The target is a STAS domain-containing protein from Streptomyces. Its binding site combines an exposed strand with a neighbouring helix, whose largely nonpolar face is bordered by arginines.

Target sequence: MSDLRLSSSPPQEAGLEVAVAPGPRSGTVQVVVSGEIDLDNAVFLRRVLLTALVSHRGTLLVDLDRVAFCDCAGLNTLLAARCAALRAGRGLRITAAGRRVERLLDLTGTRSLFM

The starting design is a 79-residue minibinder: STVRFRSVRGPGGIVPEADISAEQLKDIVRILRELGARNLSKEELREVYLDIRAGLPDASPEQRAALDEWARIVAAIPN

The predicted pose of the binder on its target:
Amino acid sequence: MSDLRLSSSPPQEAGLEVAVAPGPRSGTVQVVVSGEIDLDNAVFLRRVLLTALVSHRGTLLVDLDRVAFCDCAGLNTLLAARCAALRAGRGLRITAAGRRVERLLDLTGTRSLFM
Amino acid sequence: STVRFRSVRGPGGIVPEADISAEQLKDIVRILRELGARNLSKEELREVYLDIRAGLPDASPEQRAALDEWARIVAAIPN
């Protein structure tokens, strides 16, 4: 009876999880990212963000509060996804960010692009 | 209504996993028909299709039918 954990996700070791759902307001899409963003998974993240644009109609509200690490590959991915969103007549905003992401946005001068 | 995606580290690098139902795939196809290619490029839509397909190696017949329709819509987009 308590064996409901068959086929559960593997241990989260440097992986990335993304949840996409309707946002809190009409015309928005909530995208919650957990884990670490680096060169190894930047292509995966880009594709998930594009999937969010395909599967929903609104502006992407990207929550990065649970992202413990993000480097320049991660930032470039976010910038590319923002460009795709803008081409589609939408937007991409970062609604929350942990300390590492906040520092990266400050150091690169890109914060205002995501506001 | 929530779609979850996970990157899973395997022997050959990152292996995508997608937790997406046939009904969610049908909703995507409906949106693609309504919005057309003006939202994303043909290449971007093909990349998303291939990623989802790779994440569903054991797709049900209903999931497969939705994926096939996605591929048809993308193929019809002018280059």

All structures and binding effects here are model predictions, and experiments might show something different. Each mutant carries substitutions in the binder and is compared with the reference, the best design so far.

Problem: Val3, in the binder's first strand, forms a backbone hydrogen bond with target Val20. What does V3E do?

Solution: The mutant ranks lower, and the model cannot place it reliably. Glutamate favors strands less than valine does, which may weaken the pairing.

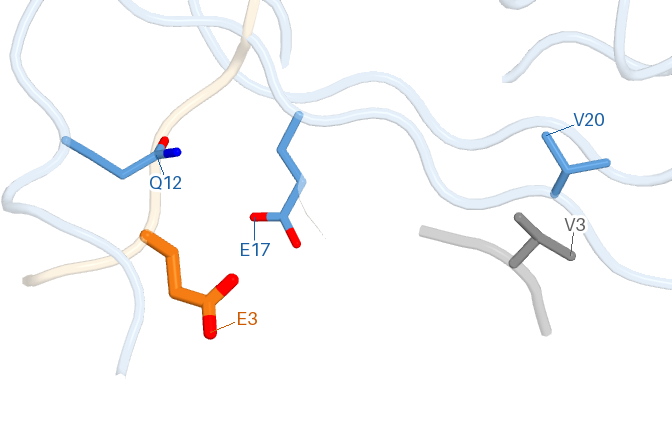
V3E overlaid on the reference pose near target Gln12, Glu17 and Val20, with the old side chain gray, the new one orange and target residues blue. These views use one predicted model apiece and draw its polar contacts as dashes; the discussion ignores those that don't recur across predictions.

Problem: Ile31, in the binder's first helix, rests on target Ser55. Glu44, in its second, touches target Leu50 and forms a salt bridge with Arg87. How does I31F/E44Q fare?

Solution: It scores below the reference and has no dependable pose. Added bulk or lost charge could be responsible, but the pair does not separate them.

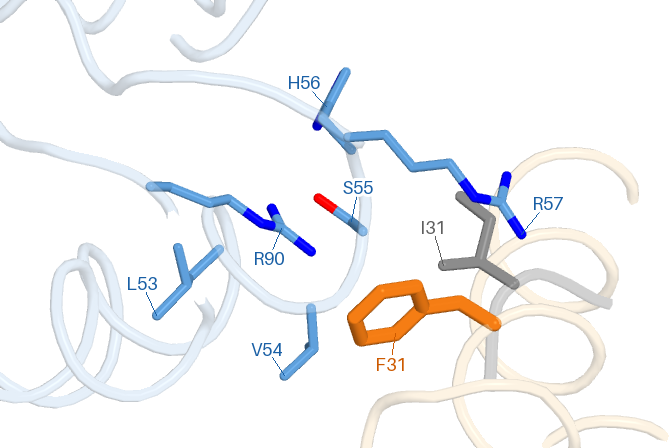
I31F beside target Val54, Ser55, His56 and Arg57.

Problem: Ser7, in the binder's first strand, touches target Phe44 and hydrogen-bonds to the Leu16 backbone through both its own backbone and its hydroxyl. What follows from S7M?

Solution: The ranking is about the same, so Ser7 stays. Methionine keeps the backbone bond and the Phe44 contact, suggesting that the hydroxyl is dispensable.

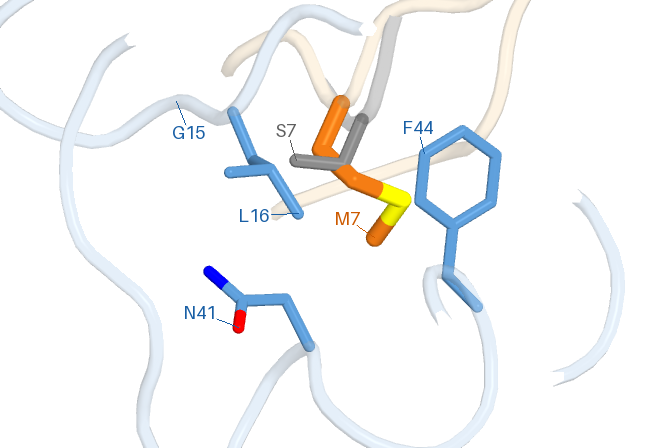
S7M with target Gly15, Leu16, Asn41 and Phe44.

Problem: On the same strand, binder Phe5 pairs with the backbone of target Val18 and lies against Val20, Phe44, Val48 and Thr51. How does F5R compare?

Solution: By the model, it is less likely to bind, and its placement is uncertain. A charged side chain probably suits this mostly nonpolar patch poorly.

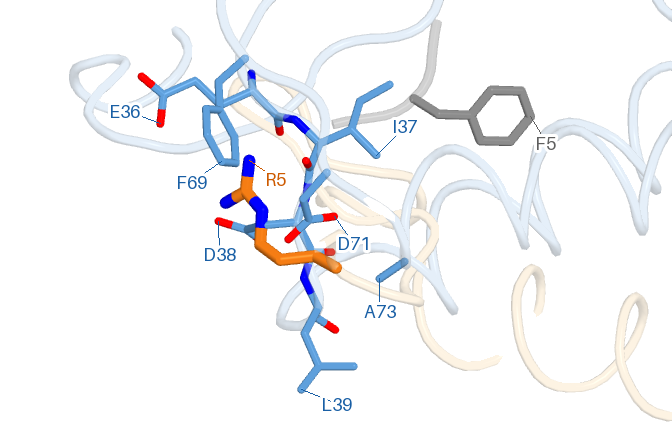
F5R overlaid on the reference pose, with target Glu36, Asp38, Phe69 and Asp71.

Problem: Binder Val3 pairs with target Val20, while binder Ser7 meets target Leu16 and Phe44. What is the effect of V3L/S7A?

Solution: This mutant ranks far higher and becomes the reference. Both positions keep their backbone bonds, and Ala7 adds one to target Gly15 while still touching Phe44. Elsewhere, binder Asn39 gains hydrogen bonds to target Leu53 and Arg90. Longer strand pairing may help, though neither substitution can be credited alone.

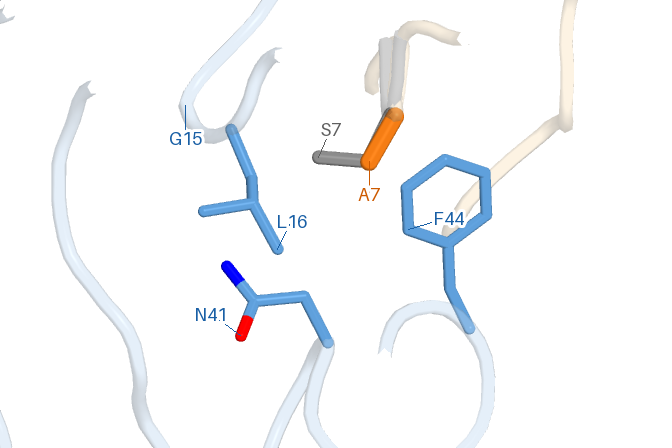
S7A with target Gly15, Leu16, Asn41 and Phe44.

Problem: Arg6, in the binder's first strand, contacts target Glu17, and Ile14, in its second, contacts target Asp40. Where does R6M/I14K rank?

Solution: It ranks far lower, with no reliable pose. Removing a positive charge beside Glu17 is a plausible cause, but the lysine may also contribute.

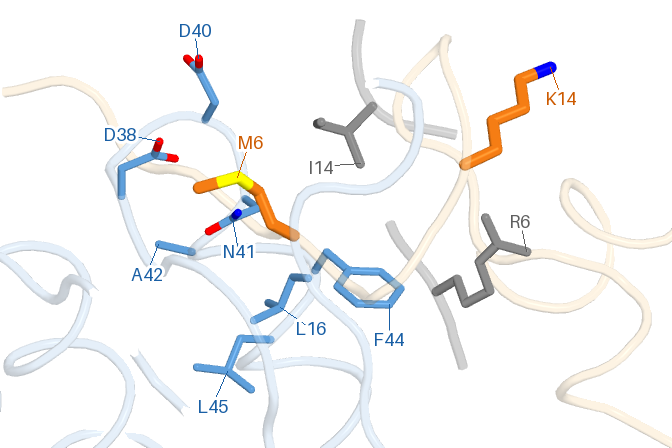
R6M/I14K overlaid on the reference pose, with target Leu16, Asp40, Asn41 and Phe44.

Problem: Leu40, in a loop between binder helices, sits against target Leu50, Leu53 and Val54. What happens with L40I?

Solution: The substitution is expected to reduce affinity. Isoleucine keeps Leu53 and Val54 but misses Leu50, perhaps because it branches closer to the backbone. The binder also loses its Asn39 hydrogen bonds and a salt bridge from Glu44 to target Arg46.

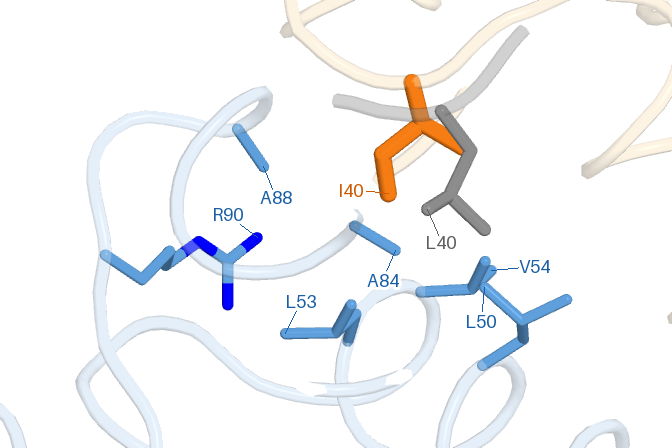
L40I facing target Leu50, Leu53 and Val54.

Problem: In the reference, binder Glu44 forms salt bridges with target Arg46 and Arg87 and touches Leu50. How does E44L score?

Solution: It scores far below the reference. Leucine preserves the Leu50 contact but neither salt bridge, and the binder's Asn39 hydrogen bonds disappear too. Nonpolar contact apparently cannot replace the negative charge here.

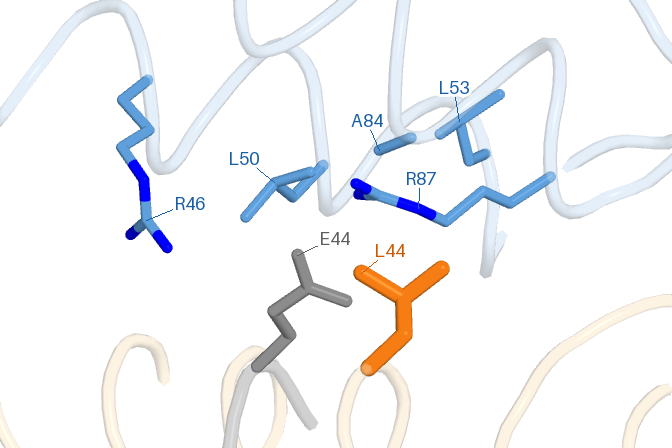
E44L among target Arg46, Leu50 and Arg87.

Problem: Binder Thr2, just before the first strand, touches target Ala19 and Ala21. Binder Ala7 pairs with target Gly15 and Leu16 and touches Phe44. What does T2S/A7T do?

Solution: The model finds it far less likely to bind. Ser2 only grazes the target, while Thr7 gains a side-chain bond to Leu16 but loses the backbone bond to Gly15. Either substitution could loosen its end of the strand.

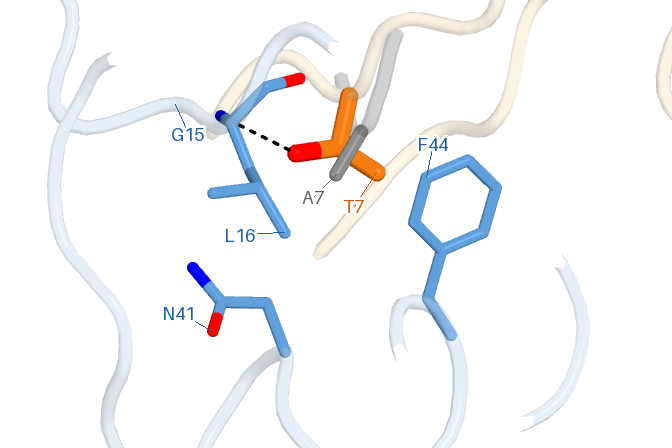
A7T with target Gly15, Leu16, Asn41 and Phe44.

Problem: Binder Leu40 contacts Leu50, Leu53 and Val54 on the target helix. How does L40F compare?

Solution: It scores above the reference and replaces it. Phenylalanine keeps those contacts and reaches target Ala88, probably filling the nonpolar patch more fully. The binder's Asn39 hydrogen bonds and its bridge to target Arg46 are lost, as with L40I, so those losses alone are unlikely to explain that earlier result.

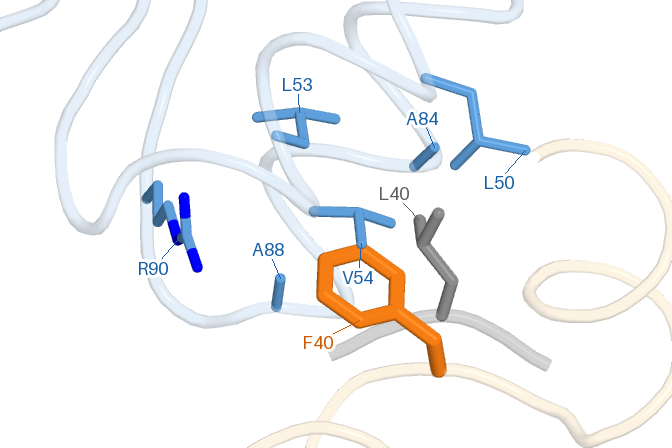
L40F facing target Leu50, Leu53, Val54 and Ala88.

Problem: Pro16, in the binder's second strand, touches target Phe44, and Ile28, in its first helix, touches target Ser55. What follows from P16Y/I28Q?

Solution: The pair is expected to reduce affinity greatly. Both contacts persist, and Gln28 even adds a hydrogen bond to Ser55, so the contacts do not explain the drop.

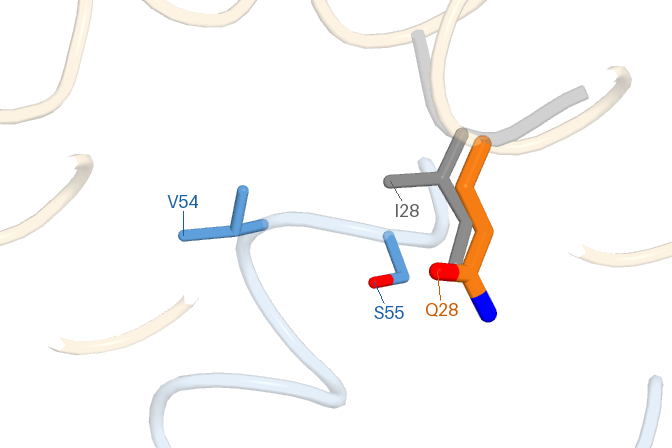
I28Q beside target Val54 and Ser55.

Problem: Binder Arg6 now lies against target Ala14 and Glu17, forming a salt bridge with the latter. Where does R6A rank?

Solution: The mutant ranks far lower and cannot be placed with confidence. This substitution isolates position 6, suggesting that arginine's charge, reach or both support the interface.

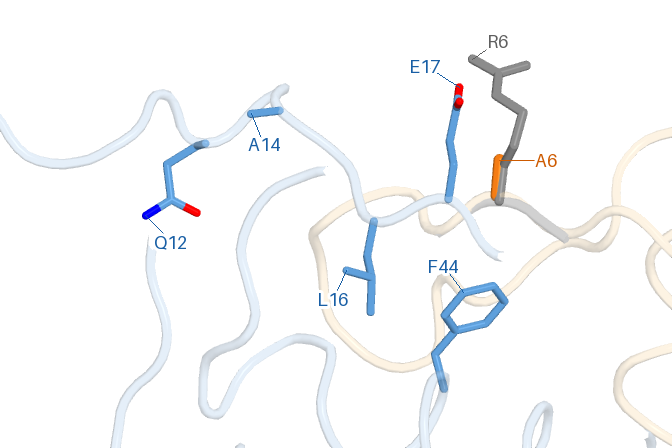
R6A near target Gln12, Ala14 and Glu17.

Problem: Ile52, in the binder's second helix, rests on target Thr51. What is the effect of I52T?

Solution: It scores about level with the reference and is not kept. Threonine hardly reaches Thr51, so that contact seems to contribute little.

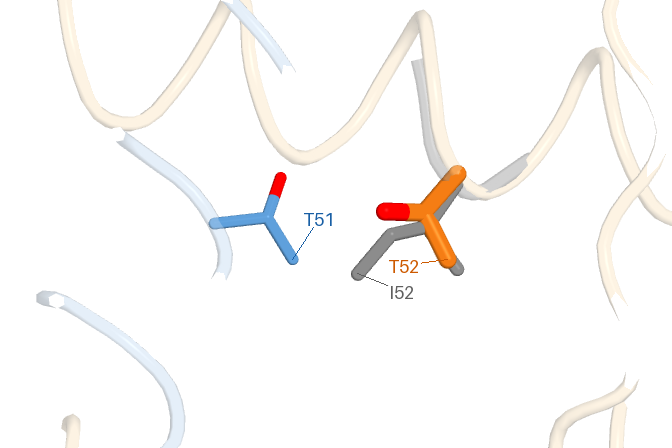
I52T opposite target Thr51.

Problem: In the same helix, binder Leu45 touches target Val54. How does L45Y fare?

Solution: Binding is less likely, by the model. Tyrosine still touches Val54, but binder Ala7 loses its bond to target Gly15, and binder Arg9 its salt bridge to target Asp40. The bulkier side chain may shift the binder's seating.

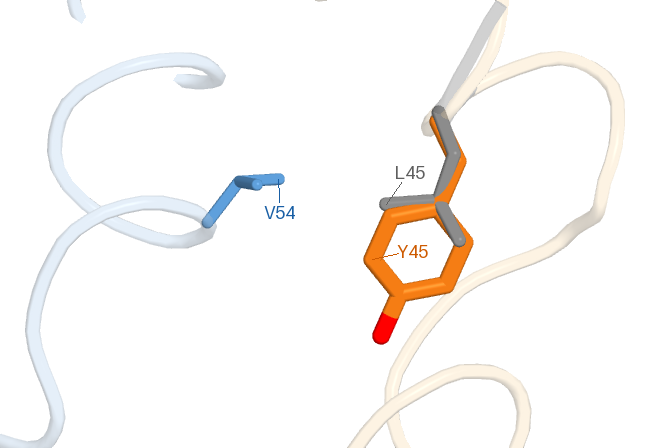
L45Y beside target Val54.

Problem: Asp51, also in the binder's second helix, lies against target Arg47. What happens with D51F?

Solution: It is expected to enhance affinity, and the mutant becomes the reference. Phenylalanine keeps the Arg47 contact and adds target Phe44 and Val48, probably burying nonpolar surface that aspartate leaves open. The bond from binder Ala7 to target Gly15 is lost here too, so it appears inessential.

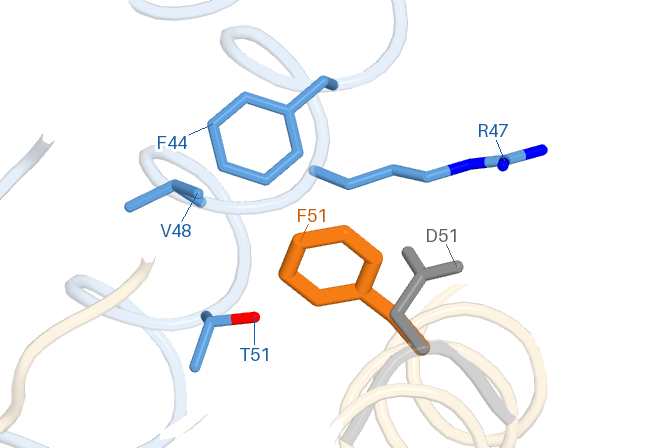
D51F with target Phe44, Arg47, Val48 and Thr51.

Problem: Binder Glu47, a helical turn away, forms salt bridges with target Arg46 and Arg47 and lies against the latter. How does E47H compare?

Solution: Predicted affinity is essentially unchanged, and Glu47 stays. Histidine touches Arg47 but forms neither bridge, which suggests that these charge pairs add little.

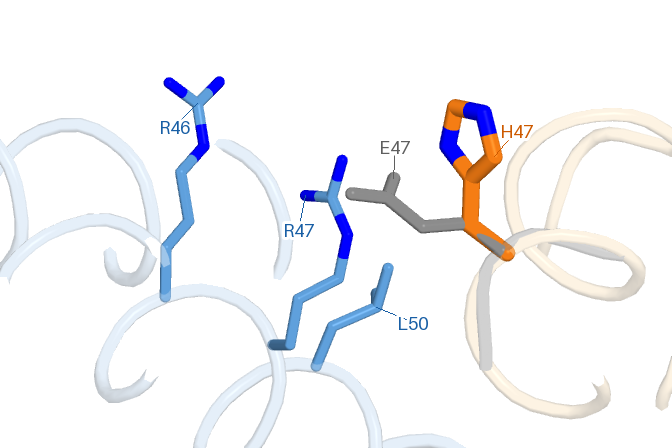
E47H near target Arg46, Arg47 and Leu50.

The best design overall carries V3L/S7A/L40F/D51F, ranks far higher than the start and has a confidently predicted interface.

Final sequence: STLRFRAVRGPGGIVPEADISAEQLKDIVRILRELGARNFSKEELREVYLFIRAGLPDASPEQRAALDEWARIVAAIPN

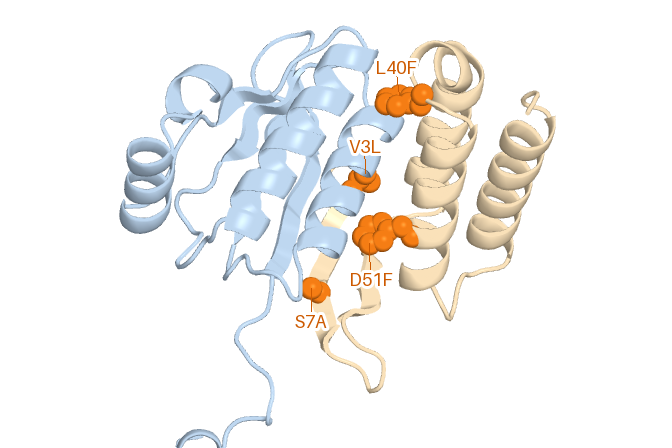
The final complex, with the target pale blue, the binder pale orange and side chains that differ from the start as orange spheres.

The predictions favor a binder strand that pairs with target Leu16, Val18 and Val20. It should carry a nonpolar ring at position 5 and arginine at position 6, facing target Glu17, with Leu3 and Ala7 favored as a combination. Against the target helix, phenylalanine is preferred at binder positions 40 and 51, where it reaches additional nonpolar surface. A negative charge at position 44, facing target Arg87, appears to matter much more than one at position 47, and position 52 tolerates a smaller polar residue.

The predictions disfavor glutamate at binder position 3, arginine at 5, isoleucine at 40, tyrosine at 45 and removal of the charge at 6 or 44. T2S/A7T and P16Y/I28Q are disfavored as pairs, with the share of each substitution unresolved.